Scientist: The target is a thioredoxin-like fold domain-containing protein from Latilactobacillus.

Target sequence: MDISIIKSDQVTTEGGIVIGHPEAPVTFVEFLNLACPYCRKWFLKSEEQLTKAVEAGQVRRIIKPYNKDKDDLLIGNLAHTYLPFDQPAIALNAIHFLYTHQKTWRPDLSDSEFDKYMQANLKLSPLDNTVQLAAIVDEAQAANIKFVPTIIAGEHIFDESITPEELDMILQAQ

Starting minibinder: SKKALRKKFRARLYYLQDQLEALYKKEKNPKIKLFIDKTLSSVIDFEWEITSDEEAIKFYKKNLKIIDKLKQ

Structure prediction before any mutation:
């Protein structure tokens, strides 16, 4: 990923799904799409390290579901409408479930089949969160963030290719 | 069609991904862990790059051998 074009000063801590203590010394802003296989790779690979860091009060995660105008990701844009931004624990559980089972729902479900899938497995229905989702798109575009996943952690900008050792170095930065 | 080829080989590609994810999680050696990570990325990409049955079968068998070697 070419990070030289990203305008990290346009990335904010406003919006998104916020996990962890607001005064944590490290903030991760994570632009993700629920249908993206590389976003799934990032989310699941980093889960143990980030969960420990959140529980230790070291990191605050701000997950920003990023609607993308790509055919492969359109069902991910639909999935984002089910996420309750104001209920982070429920939202995080839904994100974890959808990434874990991405191979089941992503390839071929119609919108109506996906709705039944969400109701059956998570008891979630579409929410009126279009303003929140549109704000994330506007922010990502202003920051010139073109790809998912993109993670901003202070001066560090990275994607799913980050190693566990590199991630630990960022999490330990003070 | 590319859509038909993706559907035909999806189960095999998902099997490769599941095996590589499990190996990644267990691996302690940083160089081997990085190799598994890059192999997983190539399998993710391949679903969208399939152009023939023969290509997909060859790719599948190659990655099965890689997985078997990593399990030794």

All structures and effects here are model predictions, untested by experiment.

The first mutant is Y24->F, on binder helix 1, where the tyrosine rests against target K45. What happens?

Colleague: Predicted affinity falls. Phenylalanine still meets K45, so the hydroxyl seems useful, though the contacts don't show why.

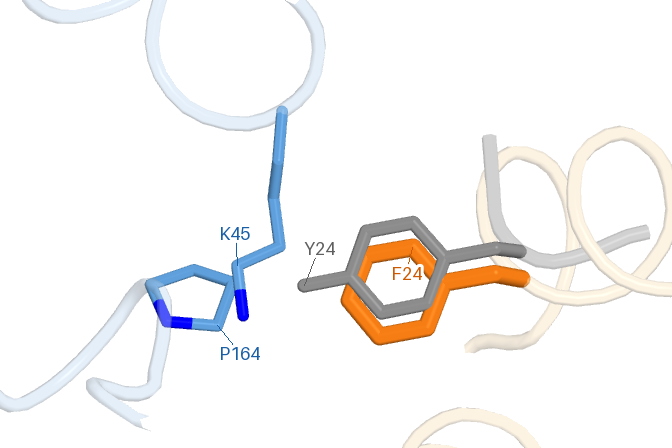
Y24->F near target K45 and P164, with the old side chain gray, the new one orange and target residues blue. In every panel, a dashed line is a polar contact in that particular model; the discussion ignores those that don't recur across predictions.

Scientist: What about Y14->Q? That helix 1 tyrosine lies against target K103.

Colleague: It is inferior by the score. Glutamine still touches K103, but binder Q17 and D18 lose it, while binder E47 gains salt bridges to target K103 and R106. The ring probably offers a packing surface that glutamine lacks.

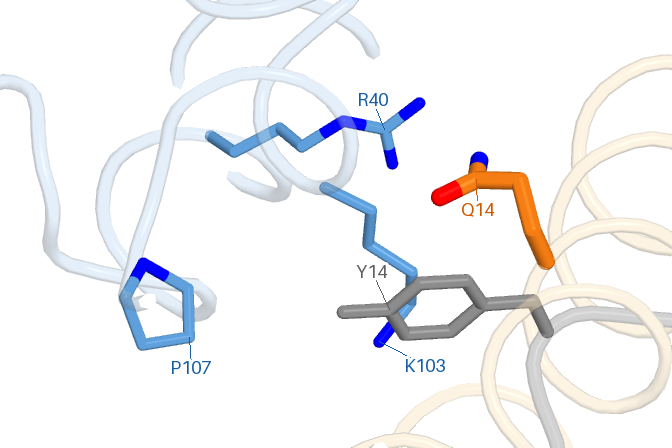
Y14->Q with target R40, K103 and P107.

Scientist: On helix 2, S41 hydrogen-bonds to target K41 and has a backbone hydrogen bond with target Y38. How does S41->E fare?

Colleague: Predicted affinity falls sharply. The glutamate sits close to target E160, so charge repulsion and the lost hydrogen bonds are the likely costs.

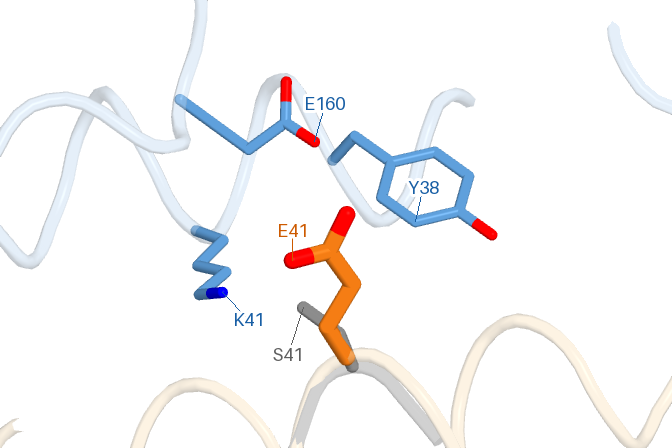
S41->E with target Y38, K41 and E160.

Scientist: Further along helix 2, W48 leans on target D72 and R106. And W48->E?

Colleague: Predicted affinity rises, and this mutant becomes the template for further edits. E48 lies near the like-charged D72, but binder R6 now forms a salt bridge with D72, despite approaching the positive R106. That new pairing may outweigh the repulsions.

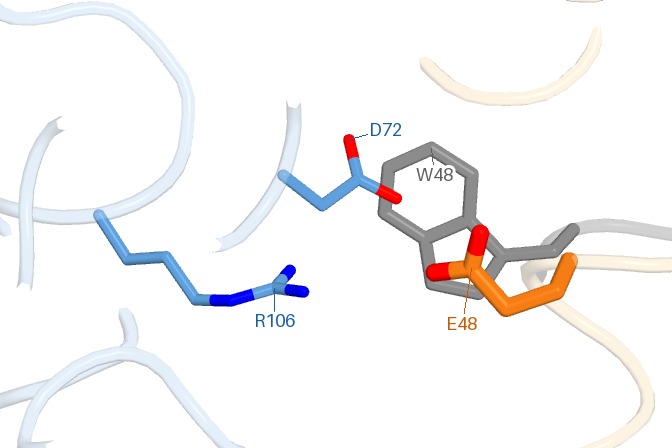
W48->E with target D72 and R106.

Scientist: In this template, binder Y24 still contacts target K45. What does Y24->F do here?

Colleague: It is again predicted to be damaging. The ring keeps its contact, so both backgrounds suggest a role for the hydroxyl.

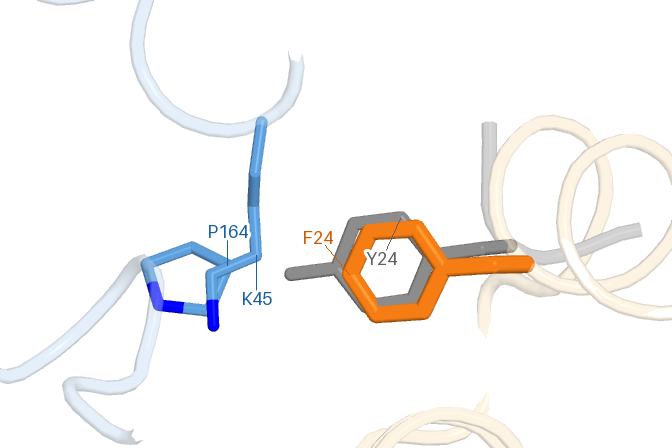
Y24->F with target K45 and P164.

Scientist: Q19, on helix 1, has no persistent contact with the target. What about Q19->E?

Colleague: Predicted affinity is essentially unchanged, and the template keeps Q19. Glutamate finds no partner either, which probably explains why the charge matters little.

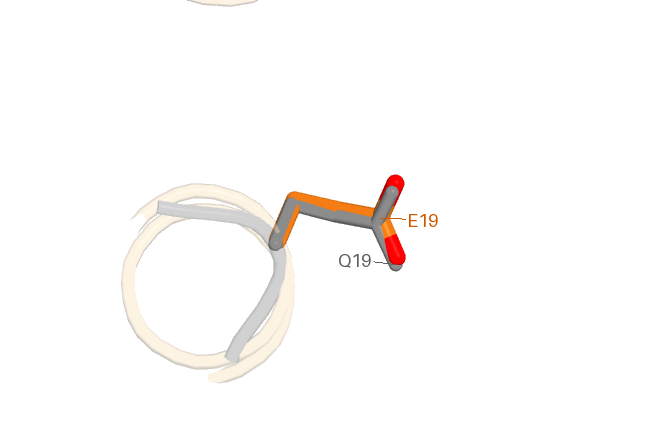
Q19->E, with no target residue near enough to draw.

Scientist: Q17->M changes a helix 1 residue that sits against target K103. How does it compare?

Colleague: It is superior by the score and joins the template. Methionine only grazes target R40, and binder D18 loses its salt bridge to K103. However, binder Y14 gains packing with R40 and a hydrogen bond to target Q102, and binder K7 reaches target D108. The benefit may therefore come through other residues settling differently.

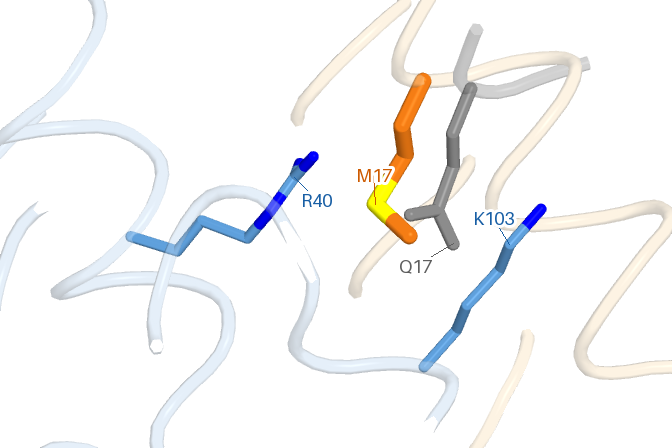
Q17->M with target R40 and K103.

Scientist: R6, on helix 1, pairs with target D72 while lying near target R106. What comes of R6->H?

Colleague: Predicted affinity falls. Histidine makes no lasting contact, and binder Y14 loses a hydrogen bond to R106, although binder R10 gains one to the backbone of target K103. Shorter and mostly neutral, histidine presumably cannot replace the salt bridge.

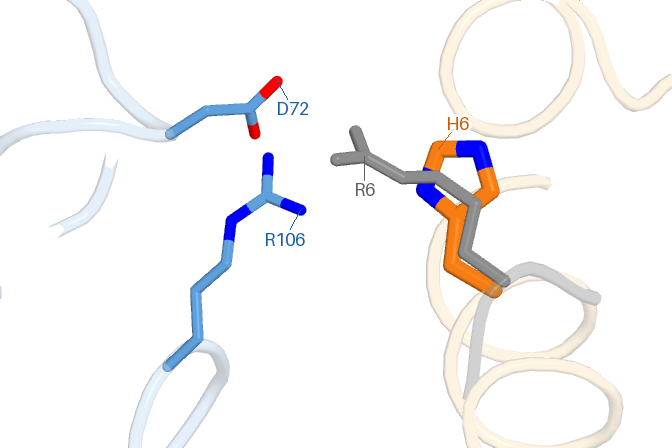
R6->H with target D72 and R106.

Scientist: On helix 2, D37 forms salt bridges with target K41 and K45, plus a backbone hydrogen bond with K41. What does D37->K do?

Colleague: It is predicted to be severely damaging. The binder adopts a different pose, in which K37 has no stable partner. A positive charge facing those lysines probably destabilizes the original arrangement.

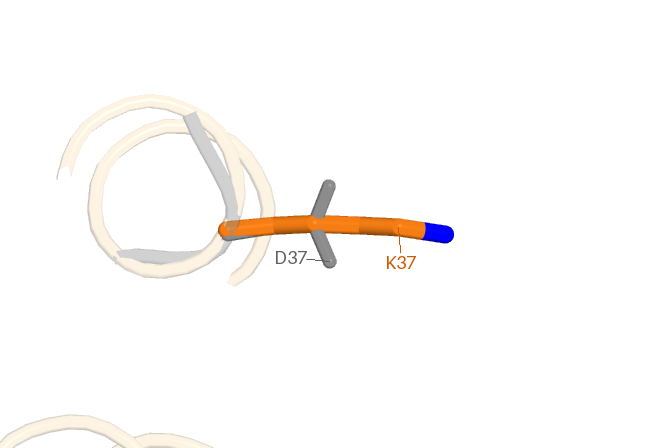
D37->K, with the old binder laid onto the new pose and no target residue near enough to draw.

Scientist: Binder Y14 now nestles against target R40, Q102 and K103, and hydrogen-bonds to Q102 and R106. How about Y14->E?

Colleague: That mutant is inferior by the score. Glutamate forms a salt bridge with R40, touches K103 and bonds to its backbone, but gives up Q102 and R106. Binder E48 also loses a salt bridge to target K70. As with glutamine, a smaller polar side chain seems a poor substitute for the broad ring.

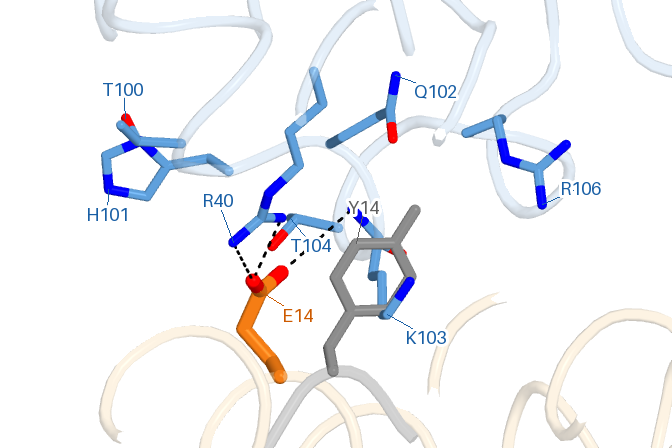
Y14->E with target residues including R40, Q102, K103 and R106.

Scientist: E21, on helix 1, makes a salt bridge with target R40. What if it is shortened by E21->D?

Colleague: Predicted affinity falls. The bridge survives, so the contacts offer no clear explanation, though the shorter reach may give poorer geometry.

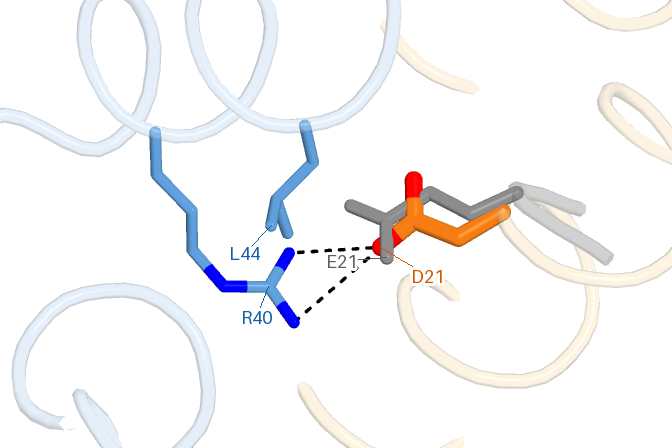
E21->D with target R40 and L44.

Scientist: D37->N neutralizes the binder aspartate that pairs with target K41 and K45. What is the result?

Colleague: Predicted affinity falls steeply, and the binder can no longer be placed reliably, leaving its contacts unknown. Asparagine is close to aspartate in size, so this and the lysine mutant both point to a need for negative charge.

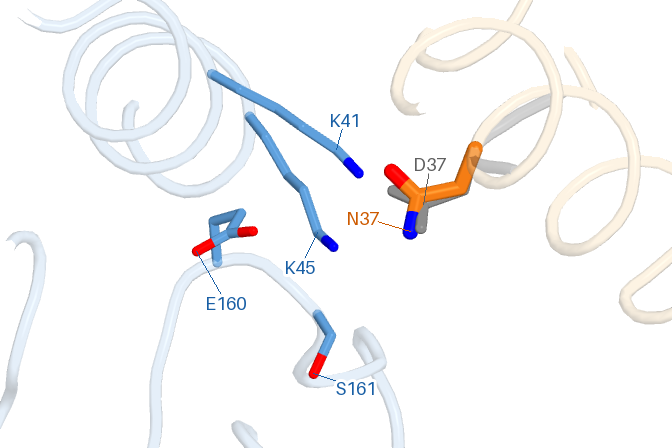
D37->N laid onto the earlier design's pose, with target K41, K45, E160 and S161.

Scientist: And E21->Q, which neutralizes the binder glutamate paired with target R40?

Colleague: It is predicted to be tolerated, with about the same score, so the template keeps E21. Glutamine gives up the bridge and lies against target L44. Taken with the aspartate mutant, this suggests length matters more than charge here.

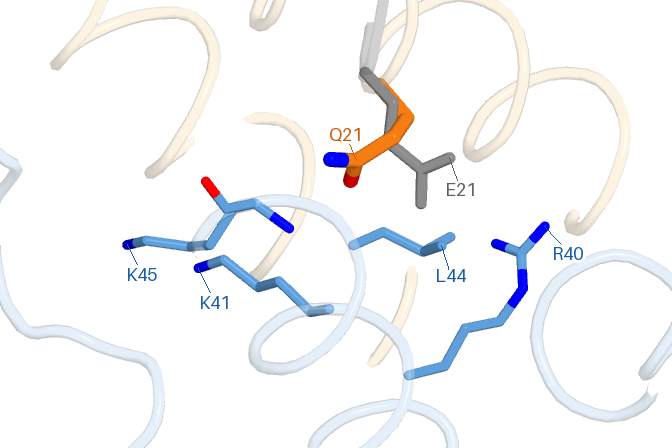
E21->Q with target R40, K41, L44 and K45.

Scientist: I44, on helix 2, fits against target P37, Y38 and K41. What happens with I44->W?

Colleague: It is far inferior by the score, and no trustworthy pose emerges. Tryptophan may be too bulky for that spot.

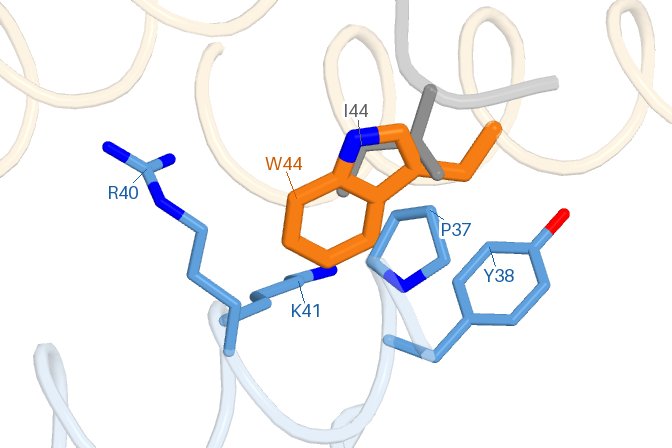
I44->W with target P37, Y38, R40 and K41.

Scientist: What about I44->S, putting a small polar residue against that same patch?

Colleague: Predicted affinity falls a long way, again with an uncertain pose. Serine probably supplies too little nonpolar surface, so excess bulk cannot be the only way to upset this site.

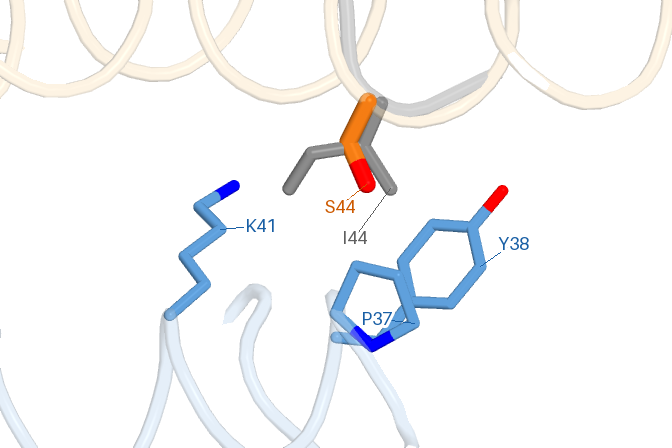
I44->S laid onto the earlier design's pose, with target P37, Y38 and K41.

Scientist: I44->F keeps a hydrophobic residue where isoleucine meets target P37, Y38 and K41. How does it do?

Colleague: It is predicted to be highly damaging, and the binder's placement is unresolved. Hydrophobicity alone seems insufficient, as a flat ring may not fit where a compact, branched chain does.

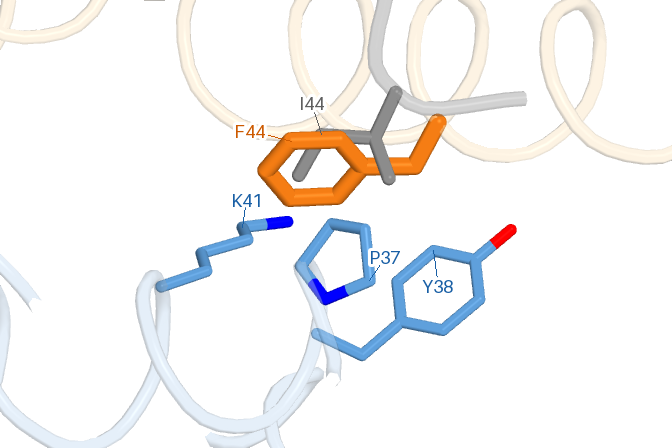
I44->F with target P37, Y38 and K41.

Scientist: And I44->Y, offering those target residues a ring with a hydroxyl?

Colleague: Predicted affinity falls heavily, with no dependable pose to inspect. Like the other substitutions here, it suggests that both the shape and the nonpolar character of isoleucine matter.

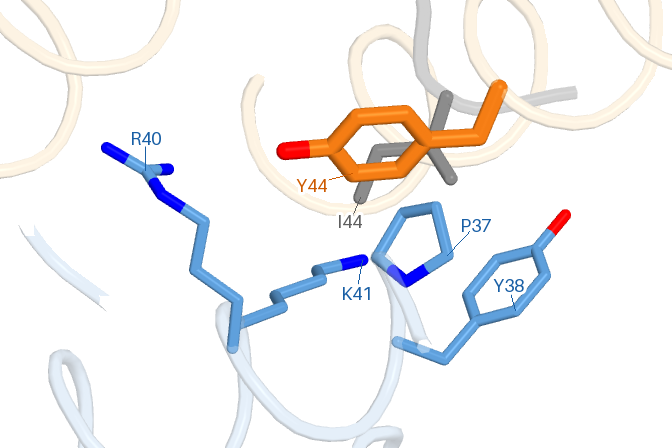
I44->Y with target P37, Y38, R40 and K41.

Scientist: Which design is best overall?

Colleague: The template carrying W48->E and Q17->M. It is far superior to the start by the score, and its interface is predicted with confidence.

Final sequence: SKKALRKKFRARLYYLMDQLEALYKKEKNPKIKLFIDKTLSSVIDFEEEITSDEEAIKFYKKNLKIIDKLKQ

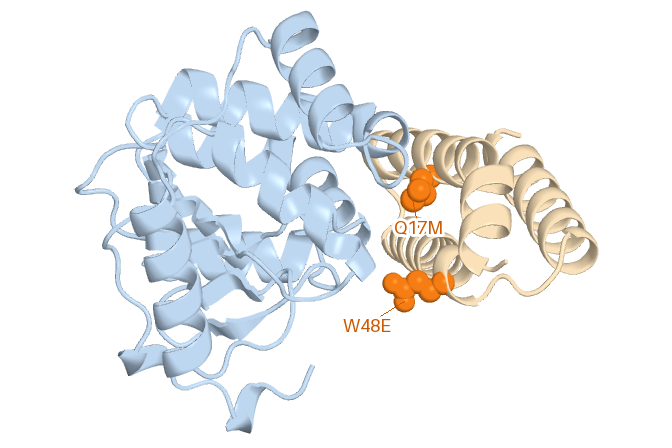
The final complex, with the target pale blue, the binder pale orange and the side chains from Q17->M and W48->E as orange spheres.

Scientist: So what does this target want from a binder?

Colleague: On binder helix 2, the predictions favor a negative charge at 37 facing target K41 and K45, a small hydrogen-bonding serine at 41, and a compact, branched isoleucine at 44 against target P37 and Y38. Edits at these positions cost the most.

On helix 1, they favor arginine at 6 for target D72, tyrosine at 14 for the patch around target Q102 and K103, tyrosine at 24 beside target K45, and the reach of glutamate or glutamine at 21. Binder M17 and E48 are also preferred, perhaps through the contacts they allow elsewhere.

They disfavor neutralizing or reversing the charge at binder position 37, placing glutamate at 41 near target E160, putting an aromatic or a small polar residue at 44, and trading the ring at 14 for a smaller polar side chain.